Side-chain requirements of a minibinder against the copper chaperone PCu(A)C

The target is the copper chaperone PCu(A)C from Pseudomonadota, and the starting design is a helical minibinder of 84 residues. None of these binders has been made or assayed, so every structure and binding effect is a prediction.

Target sequence: MNLPLIISTIITLNFPFVTANDATEKLIDVSDGYTNVIRPGQRTIAVYLDTIKNSSNNDVDLIAVTSPLVKNIEIHSMHIVDNVMKMKKEQKITIPAQSKVSLGKKNPNGYHLMVFNVPPQIAEKNMFKINLSFSNGENLLTDITVKTHRENQHNHH

Starting design: MSEEDKAAKEIYLEILEEIKEGKHPELKVDLDILDKVIELVKKANSIEEMYERVDKLAEDMDDEDAKYMIMALIVMALDLELDN

Predicted structure:
Amino acid sequence: MNLPLIISTIITLNFPFVTANDATEKLIDVSDGYTNVIRPGQRTIAVYLDTIKNSSNNDVDLIAVTSPLVKNIEIHSMHIVDNVMKMKKEQKITIPAQSKVSLGKKNPNGYHLMVFNVPPQIAEKNMFKINLSFSNGENLLTDITVKTHRENQHNHH
Amino acid sequence: MSEEDKAAKEIYLEILEEIKEGKHPELKVDLDILDKVIELVKKANSIEEMYERVDKLAEDMDDEDAKYMIMALIVMALDLELDN
Repeated sequence: MNLPLIISTIITLNFPFVTANDATEKLIDVSDGYTNVIRPGQRTIAVYLDTIKNSSNNDVDLIAVTSPLVKNIEIHSMHIVDNVMKMKKEQKITIPAQSKVSLGKKNPNGYHLMVFNVPPQIAEKNMFKINLSFSNGENLLTDITVKTHRENQHNHH
Repeated sequence: MSEEDKAAKEIYLEILEEIKEGKHPELKVDLDILDKVIELVKKANSIEEMYERVDKLAEDMDDEDAKYMIMALIVMALDLELDN
């Protein structure tokens, strides 16, 4: 019986770039996000994420966004057609290899998440979770903070 | 309508008028859509009624792009209000 096998597995598993604080390689990283204060009667919101980072050597697509609390989350882009803004539903967002994409308010590609038919109960929550599904098979759960008026007046996030 | 809700609706209306005046040059909204939304906001007696009127306008549109823009316009106005 190999006496040092457990020690070798822990120390010599040859984690080429993984530190003790990161036991598994994580190819896609997603920031926590937010939505602005939700007012009475509001049924459409935007969800903003600061970054989606792809640390892999391959392009990876964000292909779906879901939540247990909301049924319809769509990826949208804003673009100019004949000097007028248009919104378009997108099937995916490509995050190039070794790069990042923003879904923040002022991102250069105009990408954002739109949530339709928002249930009234979500306005009573401080946060909710969304799941982001990627073409490489990763699924990432991230928290969406529902901002209050006080937080928003300081332009937090 | 509470004083806070009344003030918020008036702020939304002011932002929509600023967009129409070109004070937010990155927001190039179709003027027919913008005018329709401004009119509904002026007529509303509460924030809740404002959203109901805007949602109904969007539901009545046959053009999907116009529907999305009507729904997004109030979100964009909220974003501008909160950034100030």

The binder rests mainly on helix 4, whose Y68, M69, M71, A72 and V75 cover a strand surface formed by target T44, H76, M85, M87 and F116. Further along, binder D79 hydrogen-bonds to target N36 and Y48, while E81 and D83 form salt bridges with target R39 and K105. Helix 3 lies against the target's R39–Q42 loop, and binder K28 pairs its backbone with target M85. Mutations always refer to the binder, and each variant is compared with its parent, the best design up to that point.

1. The M71Y variant's predicted engagement with the target intensifies. Like the methionine, the tyrosine packs against target T44 and F116, and its flat ring plausibly fits that surface better. Binder D65 also gains a salt bridge to target K86, although Y12 loses its hold on target R39. This variant becomes the parent.

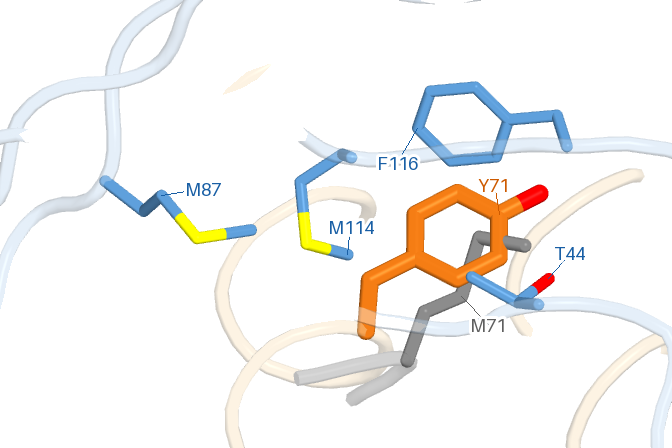
M71Y near target T44, M87, M114 and F116, with the old side chain in gray, the new one in orange and target residues in blue. Throughout, dashed lines are the polar contacts of just the one model drawn; the text goes by what most predictions agree on, which may be fewer bonds.

2. With Y68Q, the binder is predicted to bind less tightly. The tyrosine hydrogen-bonds to target E74 and lies across H76, M87 and K89, whereas glutamine keeps only M87. The smaller side chain seems unable to span this broad patch, and Y68 is retained.

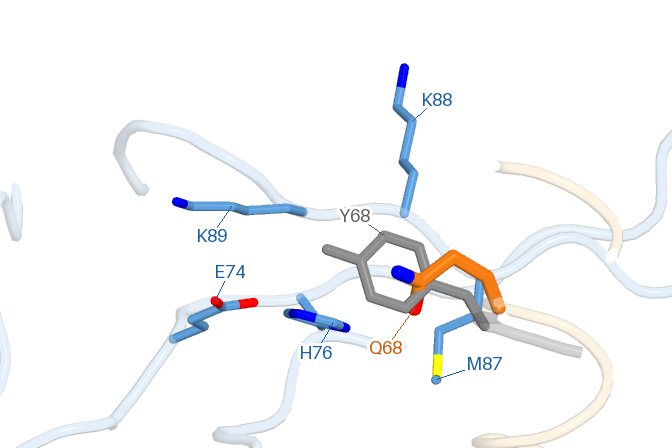
Y68Q with target E74, H76, M87, K88 and K89.

3. The variant combining E4R, V29I, E48K and L80Y is expected to bind far less tightly than the parent. R4 brings a positive charge close to target R39, and K48 keeps target P40 but loses G41. Neither I29 nor Y80 makes steady contact. Repulsion from R39 is a plausible cost, though no single mutation can be blamed, and none is kept.

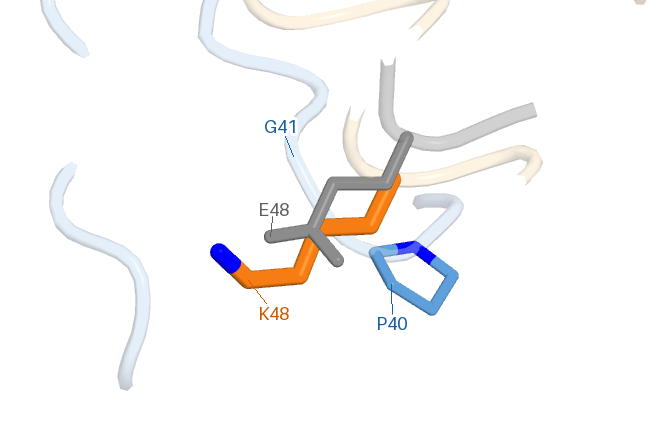
E48K beside target P40 and G41.

4. Predicted binding after D83G is essentially unchanged. In this parent the aspartate only grazes target K105 and H156, and glycine makes no lasting contact. The position appears to contribute little here, and the parent stands.

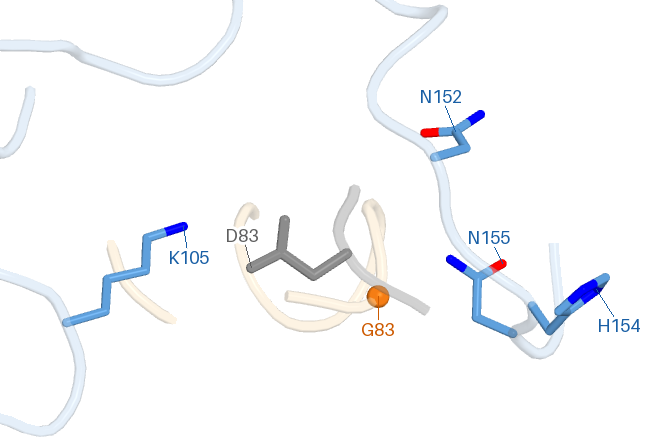
D83G with target K105, N152, H154 and N155.

5. The computed effect of A8L on binding is neutral. Leucine packs against target R39, which alanine scarcely reaches, and binder Y12 regains its hydrogen bond to that arginine. Binder V75 and M76, however, lose contact with target T44 and H112, respectively. These changes may cancel, and the mutation is not adopted.

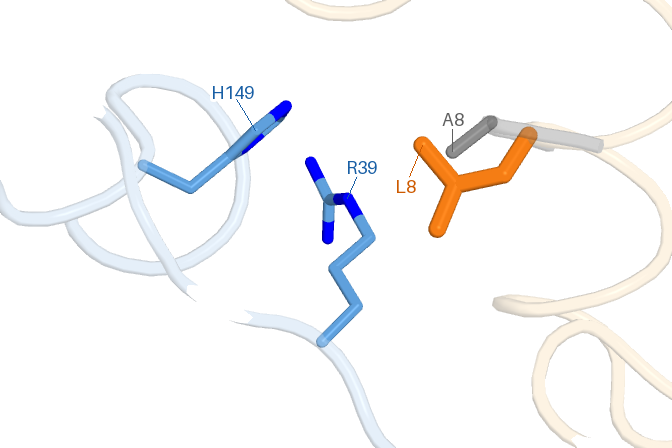
A8L with target R39 and H149.

6. M69F and D79N together yield a much looser binder in the prediction. F69 settles against target M85, and N79 preserves the hydrogen bonds to target N36 and Y48 but no longer packs on Y48. Neighboring A72 and V75 lose target contacts. Either the bulky ring disturbs the seating of helix 4 or the missing charge near target K105 matters, and the pair is set aside.

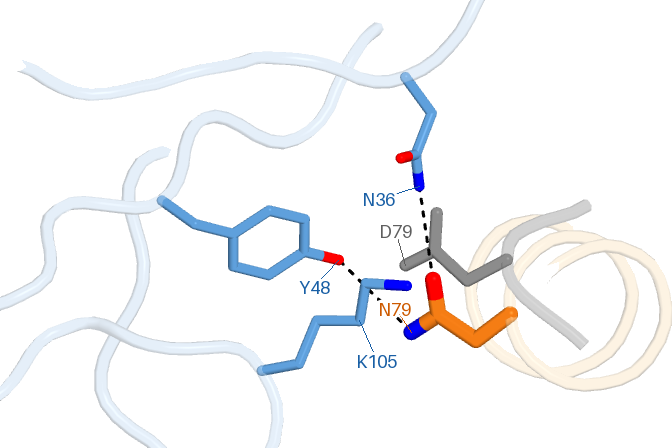
D79N with target N36, Y48 and K105.

7. With Y71R and E81A, modelled engagement fades sharply. R71 finds a salt bridge with target E74 and still touches F116, but leaves T44, while A81 gives up the salt bridge to target R39. The binder shifts, and helix 3 loses contacts with target R39 and G41. The new ion pair apparently cannot offset these losses, so the parent remains.

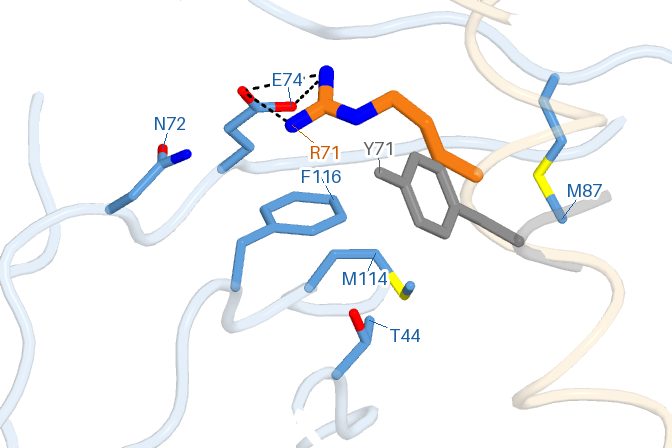
Y71R with target T44, N72, E74, M87, M114 and F116.

8. With D55Q and Y68R, the binder appears in the model to bind about as tightly. Q55 hydrogen-bonds to the target backbone at G41, R43 and T44, where aspartate reaches only R43. R68 lies on target M87 and K88 but lacks the tyrosine's bond to E74. A gain at one site may balance a loss at the other; neither mutation is carried forward.

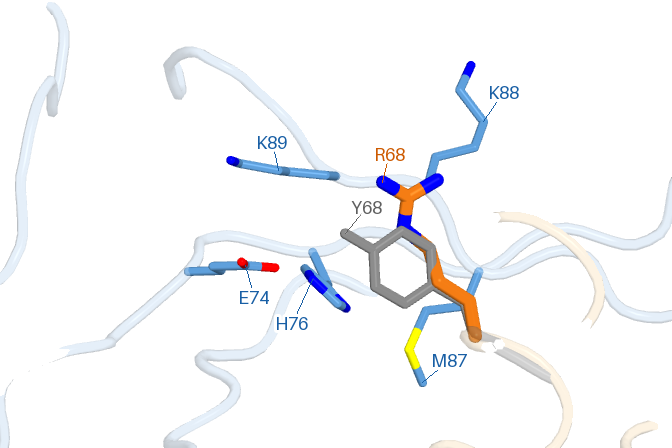
Y68R with target E74, H76, M87, K88 and K89.

9. The variant bearing D30N, Y71E, V75A and M76Y should, by prediction, bind far less tightly. No reliable placement on the target emerges, so its contacts cannot be read. In the parent, Y71, V75 and M76 cover a largely nonpolar area including target A46, M78, M114 and F116. Introducing a charge there while shrinking the valine could remove the core of the interface. All four mutations are dropped.

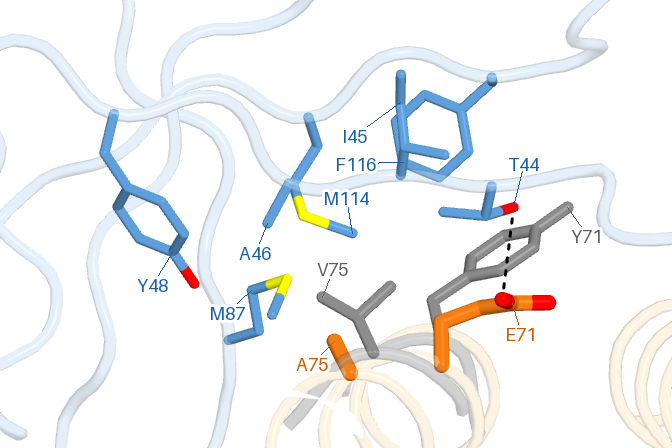
V75A and Y71E with target T44, I45, A46, Y48, M87, M114 and F116.

10. After E26D, Y68K, D83G and N84D, predicted binding is greatly reduced. D84 gains a hydrogen bond to target N36 and a salt bridge to K105, while D26 and G83 remain marginal. K68, like the earlier glutamine, holds only target M87, and other helix 4 contacts fall away. Since D83G alone is neutral, losing the tyrosine is a likely contributor. The parent is kept.

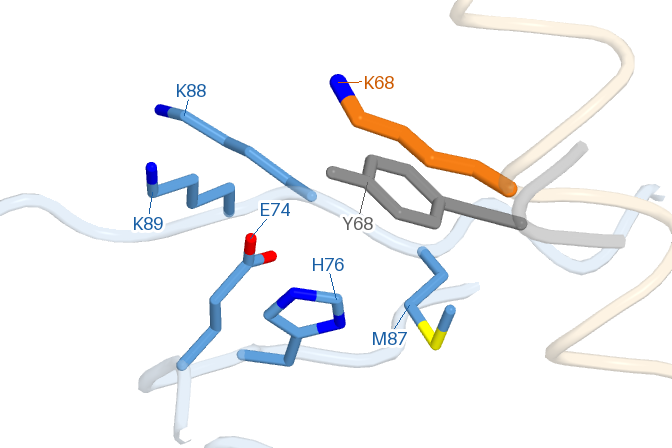
Y68K with target E74, H76, M87, K88 and K89.

11. The computed effect of A8I, Y51F, L73I and V75I is favorable. I8 packs against target R39, and F51 keeps the tyrosine's contacts with target R39, G41 and Q42. I75 rests on target A46 and M114 but no longer on T44 or I45, and I73 stays clear of the target. A snugger nonpolar fit is possible, but the contacts do not identify the source of the gain. All four pass into the new parent.

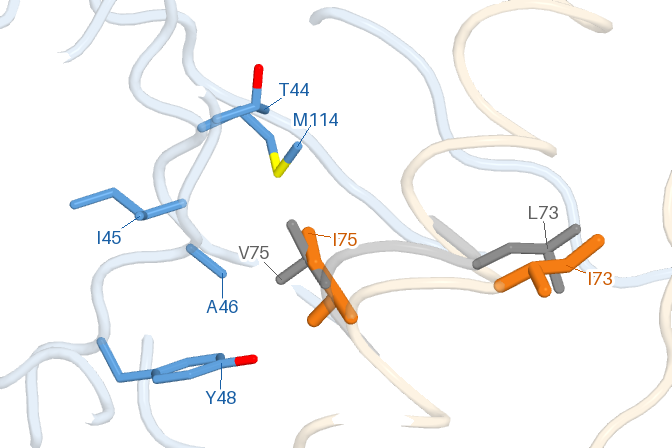
V75I and L73I with target T44, I45, A46, Y48 and M114.

12. D65E and L78N yield a binder predicted to match the parent. The longer glutamate preserves the salt bridge to target K86, and N78, like the leucine, merely brushes the region around target V37 and R39. Both positions seem tolerant of these changes, which are not retained.

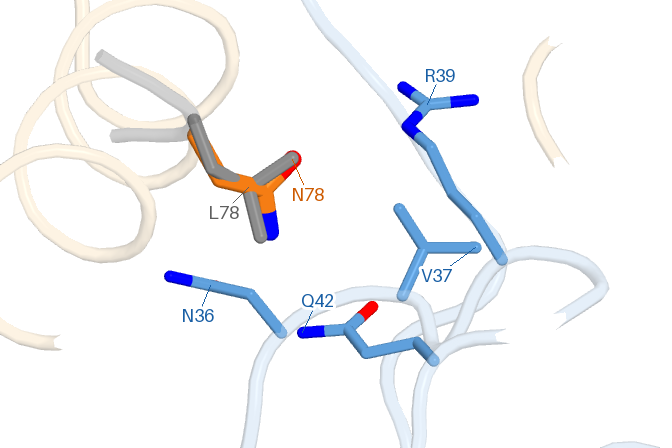
L78N with target N36, V37, R39 and Q42.

13. With L27F and E48K, modelled engagement remains steady. F27 packs against target M85 without evident benefit, and K48 lies on target P40 and G41 just as glutamate does. That contact probably depends little on charge, suggesting that E48K alone does not account for the decline in variant 3. The parent is unchanged.

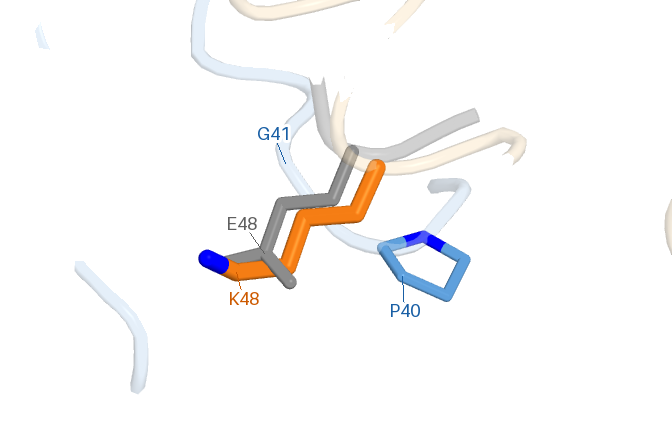
E48K beside target P40 and G41.

14. With Y12F and L82A, the binder is predicted to bind more tightly. F12 loses the tyrosine's faint contact with target R39, and A82 gives up the leucine's packing on target N36 and V37. Binder D79 gains packing on target Y48 but loses a salt bridge to K105. A smaller residue may let the helix end settle, though the contacts offer no clear explanation. This variant becomes the parent.

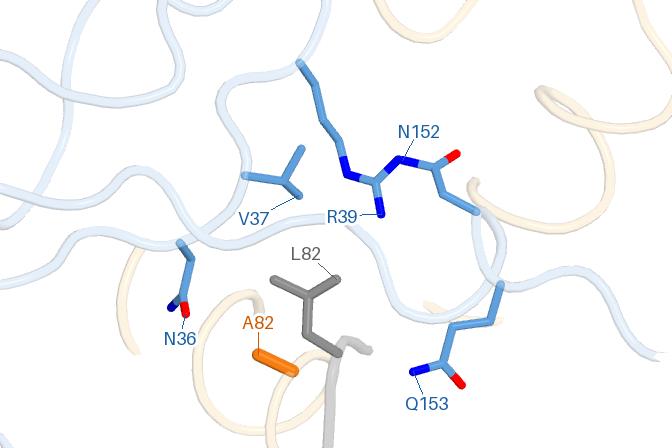
L82A with target N36, V37, R39, N152 and Q153.

15. The Y71F variant is expected to bind about as well as the parent. Phenylalanine keeps the packing on target T44 and F116, which suggests that the ring matters and the hydroxyl is dispensable. Y71 stays.

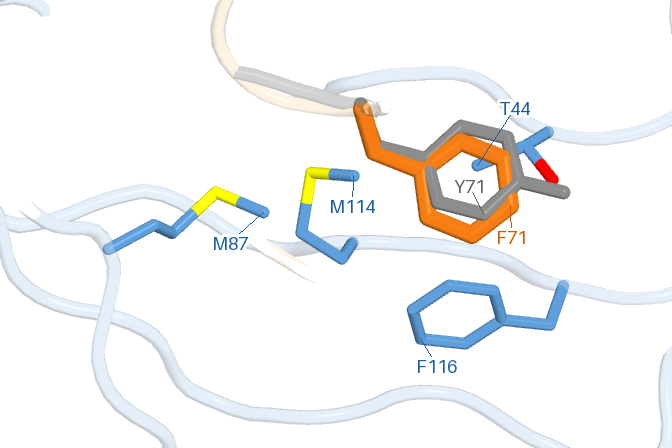
Y71F with target T44, M87, M114 and F116.

16. Predicted binding after Y68R, D79G, E81M and A82G is reduced. R68 packs broadly on target H76, M87, K88 and K89, but lacks the bond to E74. G79 loses the hydrogen bonds to target N36 and Y48, and M81 the salt bridge to R39. These lost polar anchors, and two glycines that may loosen the helix, are plausible causes. The mutations are not kept.

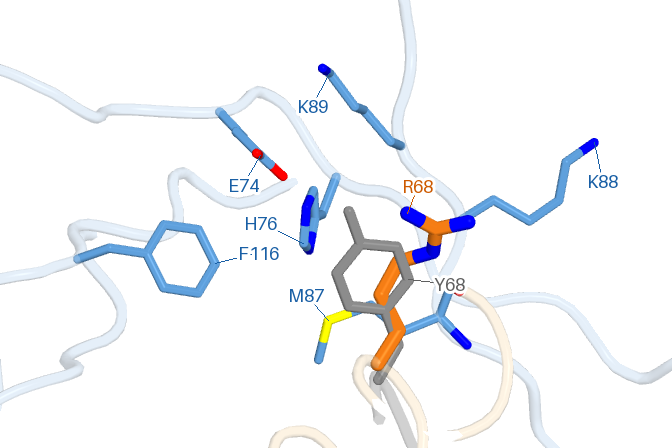
Y68R with target E74, H76, M87, K88, K89 and F116.

The best design overall is variant 14, which carries A8I, Y12F, Y51F, M71Y, L73I, V75I and L82A. It is predicted to bind far better than the starting design, with a confidently modelled interface.

Final design: MSEEDKAIKEIFLEILEEIKEGKHPELKVDLDILDKVIELVKKANSIEEMFERVDKLAEDMDDEDAKYMIYAIIIMALDLEADN

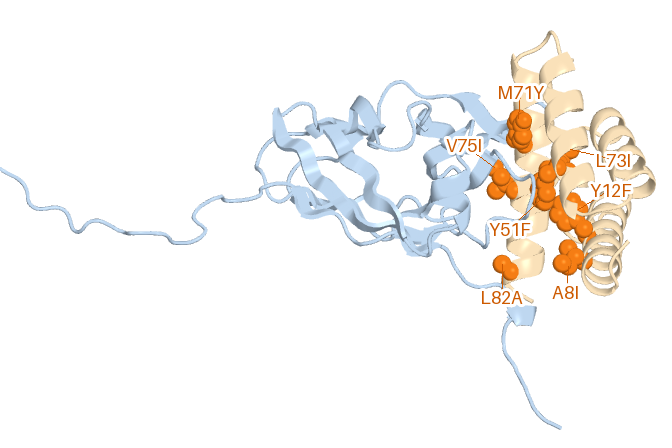
The final complex, with the target in pale blue, the binder in pale orange and side chains that differ from the start as orange spheres.

For this target, the predictions favor an interface carried by helix 4. Binder position 71 suits an aromatic ring, tyrosine or phenylalanine, against target T44 and F116. Position 68 suits tyrosine, which spans target H76, M87 and K89 while bonding to E74; arginine breaks even only alongside D55Q. A branched nonpolar residue at 75 covers target A46 and M114. The favored designs also keep D79 facing target N36, Y48 and K105, and E81 paired with R39. Nonpolar residues at binder 8 and 51 against target R39, and a small one at 82, accompany gains, although only in combination with other mutations.

The predictions argue against glutamine at binder position 68. On the weaker evidence of combined mutations, they also disfavor lysine at 68, a charge at 71, removal of the acids at 79 and 81, and added positive charge near target R39. Extra peripheral contacts, such as those made by binder L8 or F27, do not necessarily improve predicted binding.